# Editing a minibinder against a Prevotellaceae ABC transporter

The target is an ABC transporter from Prevotellaceae, possibly just one domain of it.

Target sequence: MLELNDVVVEGASKTVSMMAKEGEVTCLTGDSREVRSHLLLAMLGLSPVRSGFISIDGEPLNRQTVKTLRRMMAYVPEELVADGEVTVYEPPTVQEVFEWKENRDAAISNGLLEEEIRRTMAPRKKAQLLAVAVLRKRPILLVDQPHVLSADYLRQQARDGHIVIVSSDDEEILRVSDNVIEL

Starting binder: PLTYKEELDERAREAFRRLMELKKRYEEESGDEDDEDSGIYVDEDDEDDPDFMFRLALIGIRI

Co-folded model of the target and the binder:
């Protein structure tokens, strides 16, 4: 079980409290896409938390626990590098990612072909296909604004016993969600 | 010239450096507050974790 207790993240004007359970899909929705992205990254210990706390199976997320807790989480970003990012580094290409055998093996395990990803022309879909292809299976699945992962996919991940947290305004995803948290 | 592996590793180290700078900035803006409250839980030991660094190379850092 993943819990947020009175959490305020970067850009947020109000607190968020929620409980995401195994077997359920929890959807973060509303007009603050950036805040939802910050919330997901905060669960990984990668974005500022101004107040409140996060816990996973009764273990508080902090400096001492984050390395263990982060291994329980898989994260699918909306893009590999967000628009408006001030860093100078570029996202990896499909070729660069699949130079590594472990990534090719993961893609086979996830049912994705390198050629299919290369042929995908829509940039956000291509980025998400690449992230999903190399995804290692973990008990907690965090998904930011899915473009290629369907509502049925998310529901099936929950039915497999995972905690599923998705940031989305898509009506089909809202329909399959057991909990909807409006920001 | 760098290989593809070395290029990916460089992207991971740049993402890591930026994340450490963001953590430092938030801790400085908070003044005397404990840095455990920043919500950014990375340290120099994480740079030696290949699984973490690989994930960081794929995620990019959203500020």

All structures and outcomes here are computed, not measured by experiment.

## p.Glu7Ala

Does p.Glu7Ala leave the binder's affinity intact? Predicted affinity actually increases.

In the binder's first helix, Glu7 lies near the target's Glu96, another negative charge. Alanine removes that likely repulsion and rests against target Tyr89, while binder Arg11 gains a hydrogen bond to the backbone of target Leu80. This variant becomes the template, the design on which further edits are made.

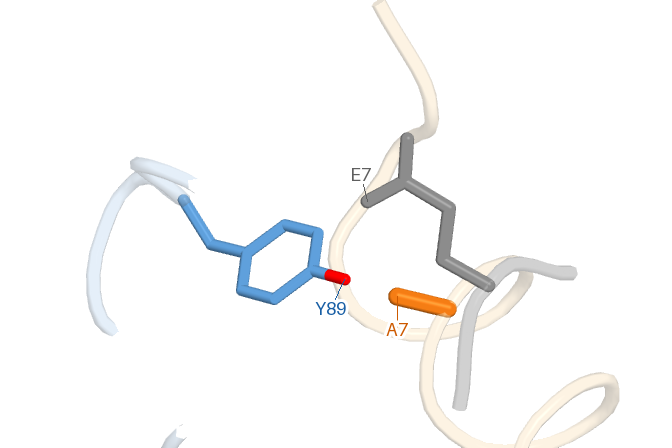
The p.Glu7Ala site by target Tyr89, with the old binder laid onto the new pose, the old side chain gray, the new one orange and target residues blue. These views use one predicted model apiece and draw its polar contacts as dashes; the discussion ignores those that don't recur across predictions.

## p.Tyr26Phe/p.Ile59Asn

Is p.Tyr26Phe/p.Ile59Asn an improvement or a regression? A large predicted regression.

The template's Tyr26 lies against target Pro48 and Arg50, and its Ile59, in the third helix, against target Leu41 and Tyr75. The variant cannot be placed reliably, so its contacts are unknown. Putting a polar amide on a hydrophobic patch may be costly, but the lost tyrosine hydroxyl could also matter.

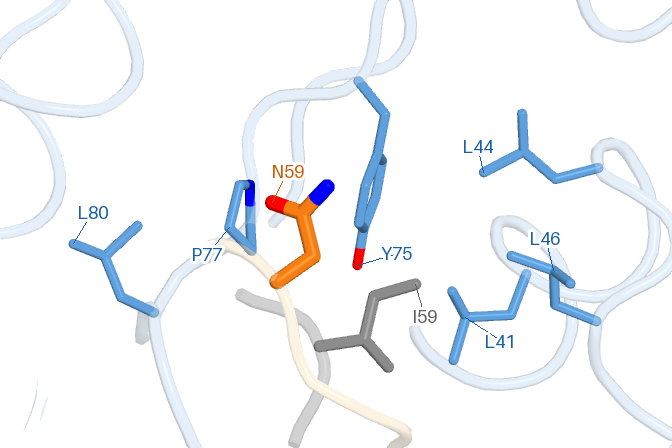
The p.Ile59Asn site, with target Leu41, Leu46 and Tyr75.

## p.Tyr4Phe/p.Glu27Asp/p.Tyr41Ser

Does p.Tyr4Phe/p.Glu27Asp/p.Tyr41Ser undermine what the template does well? Yes, modelled binding weakens.

The binder's loop residue Tyr41 spreads over target Leu61, Asn62, Arg63 and Val66. Serine keeps the backbone hydrogen bonds to target Gly45 and Arg70, but reaches only Val66 of that patch, which plausibly explains the loss. Binder Leu19, Leu22 and Ser38 also lose their contacts. The new Phe4 still finds hydrophobic partners, and binder position 27 has no lasting contact either way.

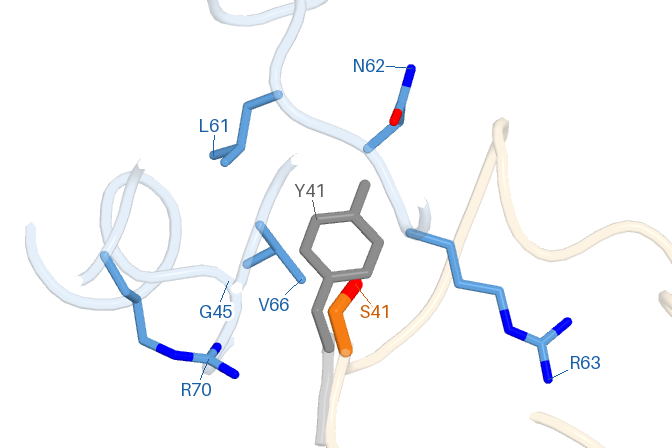
The p.Tyr41Ser site, with target Leu61, Asn62, Arg63 and Val66.

## p.Ile59Val/p.Arg62Asn

What should we expect from p.Ile59Val/p.Arg62Asn? Probably improved binding, according to the prediction.

The smaller Val59 preserves the binder's packing against target Leu41 and Tyr75. Binder position 62 trades salt bridges with target Glu78 and Asp144 for a hydrogen bond to Tyr75. Elsewhere, binder Arg11 pairs with target Glu85, and binder Ile61 meets target Leu80. Shorter side chains may let the third helix settle better, though neither edit can take sole credit. Both enter the template.

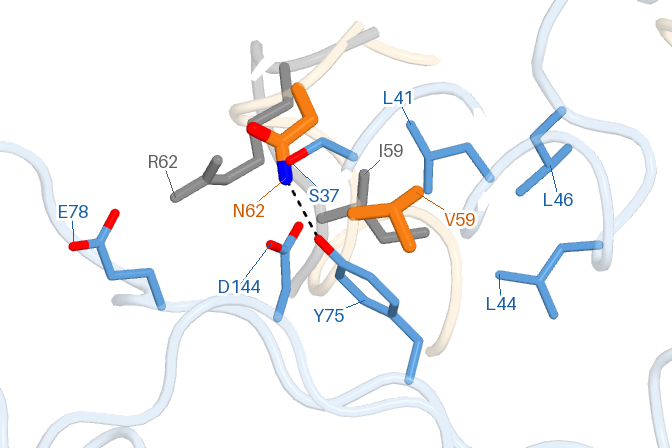
The p.Ile59Val/p.Arg62Asn sites, with target Leu41, Tyr75, Glu78 and Asp144.

## p.Tyr4Met/p.Arg55Glu/p.Leu58Trp

Does the p.Tyr4Met/p.Arg55Glu/p.Leu58Trp variant outperform the template? No, predicted binding is on par, and the template stays.

The binder's Glu55 turns a likely repulsion from target Arg138 into a salt bridge, but gives up arginine's hydrogen bonds to the target backbone. Its Met4 covers less surface than tyrosine did, and its Trp58 exchanges target Pro77 and Leu135 for Leu80 and Ala131. Gains and losses may cancel.

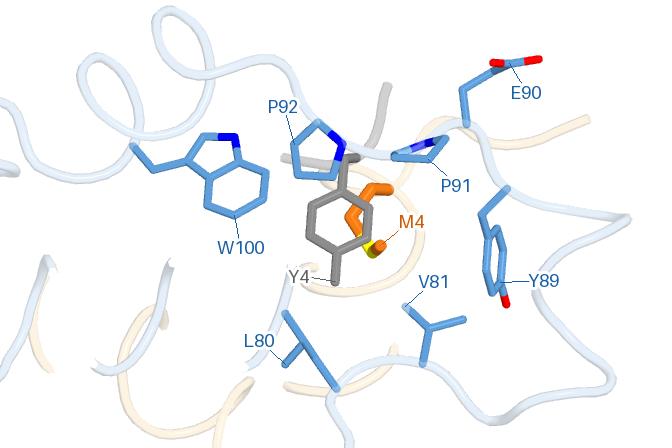
The p.Tyr4Met site, with target Val81, Tyr89, Pro92 and Trp100.

## p.Lys5Phe/p.Ala7Arg/p.Ile40Leu

Does affinity survive p.Lys5Phe/p.Ala7Arg/p.Ile40Leu? No, predicted affinity drops sharply.

The template's Lys5 leans on target Trp100 and its Ala7 on target Tyr89. Neither replacement holds a contact, and binder Arg11 loses its salt bridge to target Glu85. In the binder's loop, Leu40 keeps isoleucine's partners and adds target Leu46, so the trouble seems more likely to lie in the first helix.

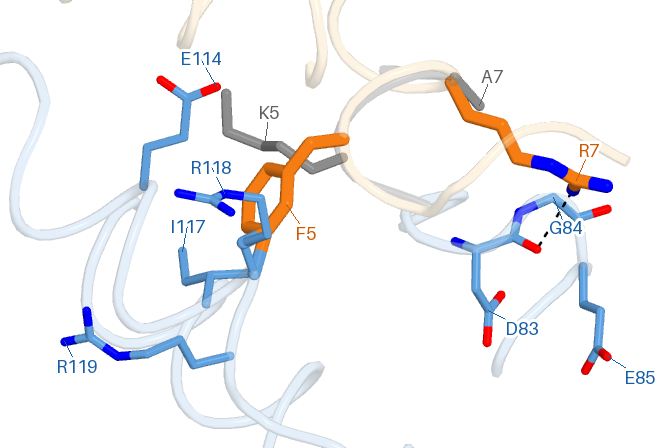
The p.Lys5Phe/p.Ala7Arg sites, with the old binder laid onto the new pose and target Asp83, Glu85 and Arg118 drawn.

## p.Lys5Leu/p.Arg11Glu/p.Arg55Lys

For binding, is p.Lys5Leu/p.Arg11Glu/p.Arg55Lys a step forward or back? The prediction is a step back.

Reversing the charge at binder position 11 removes both the salt bridge to target Glu85 and the hydrogen bond to target Leu80. Glutamate can replace neither and only grazes target Val81, making it the likeliest cause. The binder's Leu5 leaves target Trp100 for Glu96 and Val97, while its Lys55 keeps arginine's hydrogen bonds and remains near the positive target Arg138.

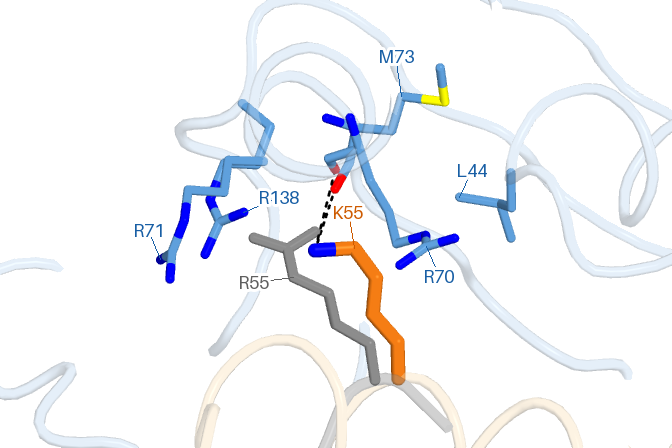
The p.Arg55Lys site, with target Leu44, Arg70, Met73 and Arg138.

## p.Leu8Ile/p.Val59Ala/p.Ile61Leu

Does p.Leu8Ile/p.Val59Ala/p.Ile61Leu erode the template's strengths? No, it keeps pace in predicted binding, though it is not carried forward.

All three binder positions stay nonpolar. Ala59 still touches target Tyr75 but no longer reaches Leu41. Perhaps in compensation, binder Ile8 adds target Leu80 to its Trp100 contact, and binder Leu61 extends to target Glu79 and Val81.

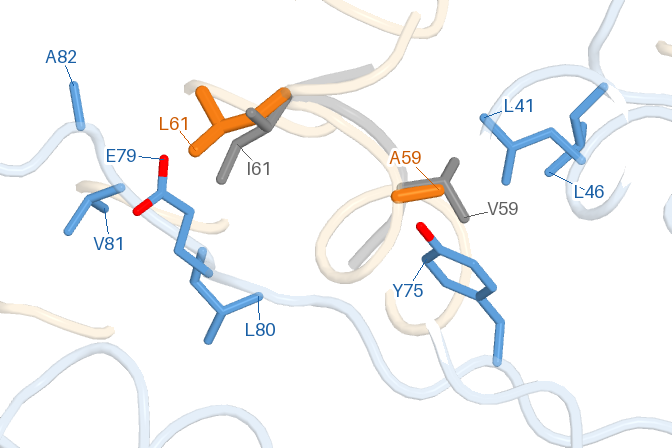
The p.Val59Ala/p.Ile61Leu sites, with target Leu41, Tyr75, Leu80 and Val81.

## p.Phe54Glu

What is the expected outcome of p.Phe54Glu? Probably diminished binding.

In the binder's third helix, Phe54 nestles against target Trp100, Glu102 and Val134. Glutamate stays against Trp100, hydrogen bonds to it and forms a salt bridge with target Arg136, but loses the other two partners. Since this edit comes alone, it suggests that the ring's broad nonpolar surface is worth more here than the new polar bonds.

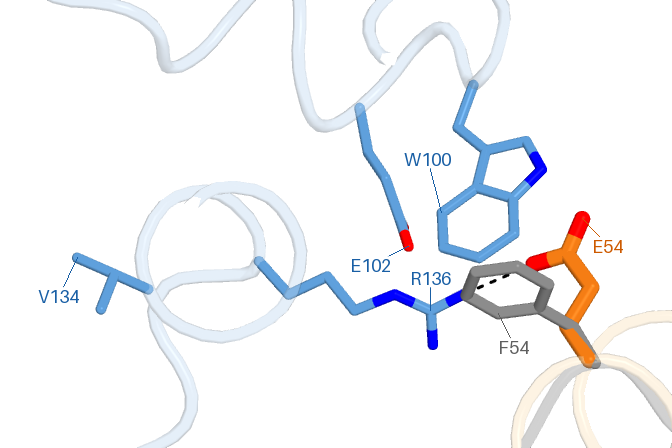
The p.Phe54Glu site, with target Trp100, Glu102, Val134 and Arg136.

## p.Ser38Asn/p.Pro50Arg/p.Asn62His

Is it fair to say that p.Ser38Asn/p.Pro50Arg/p.Asn62His beats the template? No, its predicted binding falls far short.

The binder shifts on the target. Its Asn38 retains the backbone hydrogen bond to target Val49, but its Arg50 loses proline's light contact, and its His62 merely brushes target Ala82 where asparagine bonded to Tyr75. Binder Val59 also slips off target Leu41. New salt bridges to target Arg70 and Arg71 apparently cannot offset the disturbed third helix.

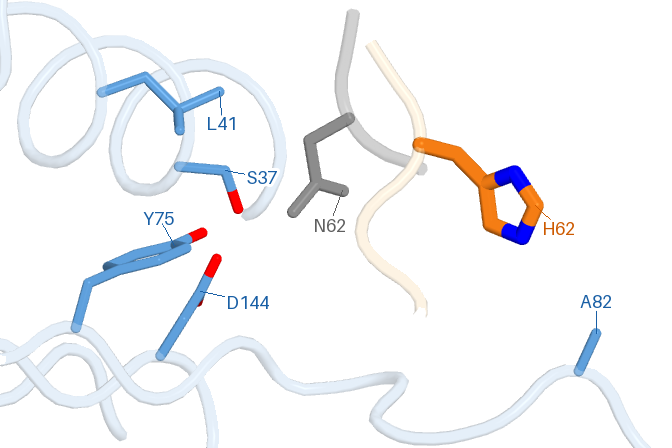
The p.Asn62His site, with target Tyr75, Ala82 and Asp144.

## p.Glu36Asp/p.Phe54Glu

Is affinity preserved with p.Glu36Asp/p.Phe54Glu? No, computed affinity drops.

In the binder's loop, Asp36 forms a salt bridge with target Arg63, which glutamate hardly reached. This time, however, binder Glu54 holds no contact at all, and the binder loses its links from Arg11 to target Glu85 and from Ile61 to target Leu80. The added ion pair does not rescue the loss of the ring.

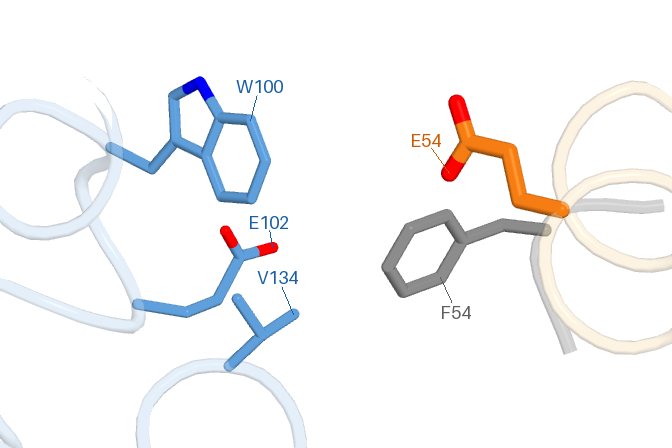
The p.Phe54Glu site in this variant, with target Trp100, Glu102 and Val134.

## p.Leu22Val/p.Gly39Ala/p.Phe54Pro

Does p.Leu22Val/p.Gly39Ala/p.Phe54Pro count as an improvement or a regression? In the model, a severe regression.

The binder's Val22 no longer reaches target Pro48, its Ala39 loses glycine's faint contacts with the same target loop, and its Pro54 abandons the Trp100 patch. Proline also lacks the backbone hydrogen a helix needs, so it may distort the third helix, although the three effects cannot be separated.

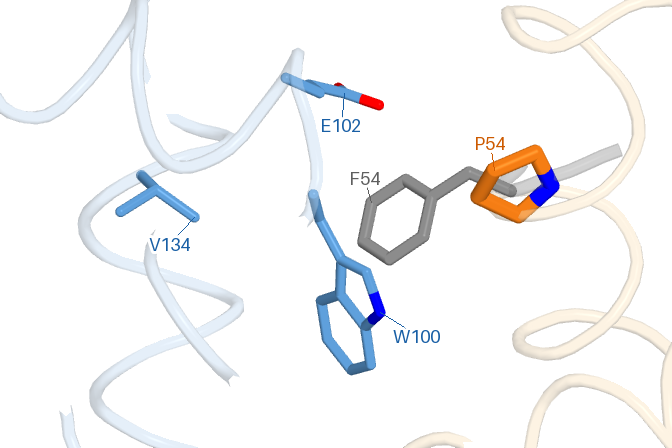
The p.Phe54Pro site, with target Trp100, Glu102 and Val134.

## p.Ala7Leu/p.Asp45Glu/p.Arg55Leu

Does p.Ala7Leu/p.Asp45Glu/p.Arg55Leu undermine the template's hold on the target? No, it is predicted to build on it.

The binder's Leu55 gives up arginine's hydrogen bonds to the backbone of target Arg70 and Met73, but escapes the like charge of Arg138 and packs against target Leu44 and Leu46. That hydrophobic match is a plausible, though not isolated, source of the gain. Binder Leu7 rests on target Glu85 instead of Tyr89, and binder position 45 remains without a steady partner. All three edits join the template.

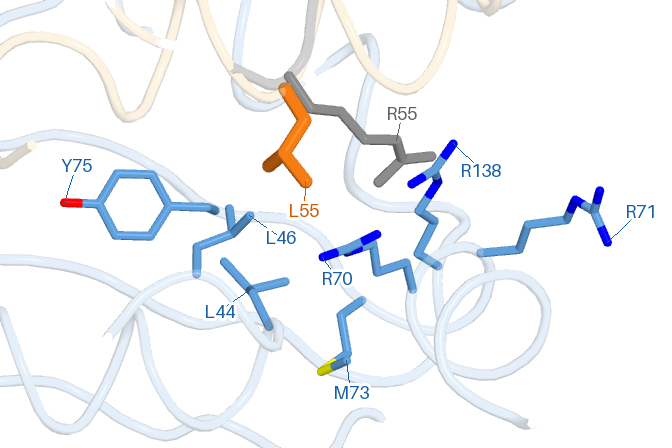
The p.Arg55Leu site, with target Leu44, Leu46, Arg70 and Arg138.

## p.Leu8Tyr/p.Val59Trp

How is p.Leu8Tyr/p.Val59Trp expected to fare? Probably with much weaker binding.

The binder's Tyr8 touches target Pro92 instead of Trp100, and its Trp59 keeps target Tyr75 but loses Leu41. Farther away, binder Leu19, Leu22 and Ser38 detach from the target loop spanning Leu46 to Val49. The larger rings may not fit without displacing the binder.

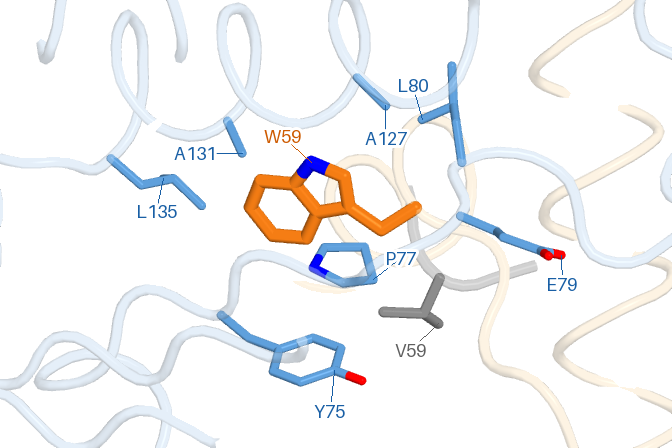
The p.Val59Trp site, with the old binder laid onto the new pose and target Tyr75, Pro77 and Leu80 drawn.

## p.Asp37Asn/p.Tyr41Arg/p.Val59Asn

Does p.Asp37Asn/p.Tyr41Arg/p.Val59Asn outperform the template? No, it is predicted to bind far less well.

The binder's Asn37 meets target Phe53 where aspartate skimmed Val49. Its Arg41 keeps the backbone bonds but loses target Leu61 and brings positive charge beside target Arg63. Its Asn59 hydrogen bonds to target Tyr75 yet leaves Leu41, and binder Asn62 loses target Asp144. Both variants with Asn59 fare badly, hinting that polarity is unwelcome there, though neither isolates it.

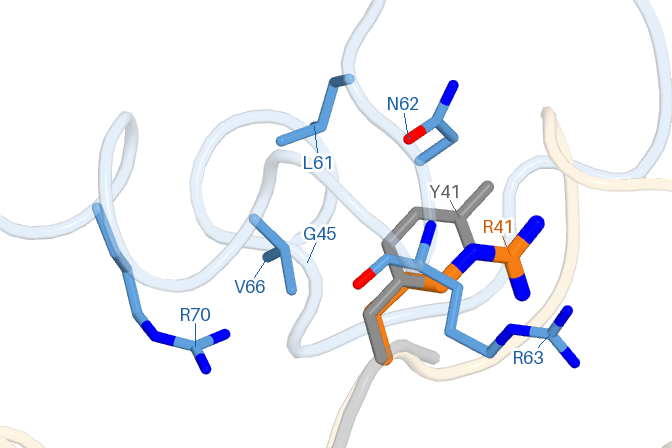
The p.Tyr41Arg site, with target Leu61, Arg63, Val66 and Arg70.

## The resulting design

The best design carries p.Glu7Leu/p.Asp45Glu/p.Arg55Leu/p.Ile59Val/p.Arg62Asn. It is predicted to bind far better than the starting binder, with a confidently modelled interface.

Final binder: PLTYKELLDERAREAFRRLMELKKRYEEESGDEDDEDSGIYVDEEDEDDPDFMFLLALVGINI

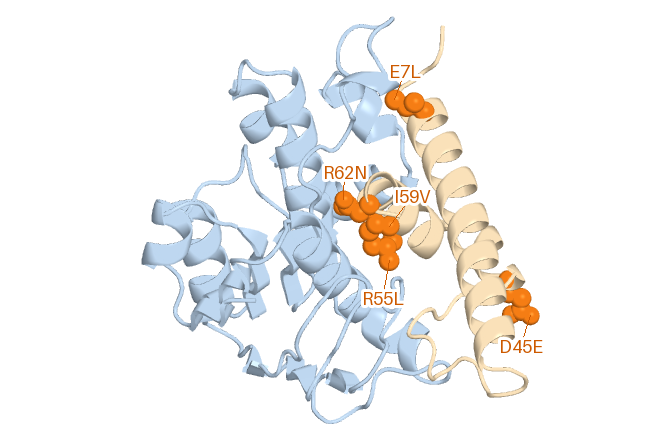
The final complex, with the target pale blue, the binder pale orange and side chains that differ from the start as orange spheres.

## What this target wants

The predictions favor a hydrophobic face on the binder's third helix: Phe54 against target Trp100, Leu55 against target Leu44 and Leu46, and a compact aliphatic residue at 59 against target Leu41 and Tyr75. Near that helix's end, binder Asn62 hydrogen bonds to target Tyr75 and Asp144.

In the first helix, they favor a nonpolar residue at 7, an aliphatic one at 8 for target Trp100, and Arg11 for target Glu85 and the Leu80 backbone. Binder Leu19, Leu22, Ser38 and Ile40 hold the target loop from Leu46 to Val49, while the ring of binder Tyr41 covers target Leu61 and its neighbors.

The clearest things to avoid are glutamate at binder positions 7 and 54. Combined edits also argue against proline at 54, asparagine or tryptophan at 59, an acid at 11, and serine or arginine at 41. Here, new salt bridges are generally predicted to be a poor trade for well-fitted hydrophobic packing.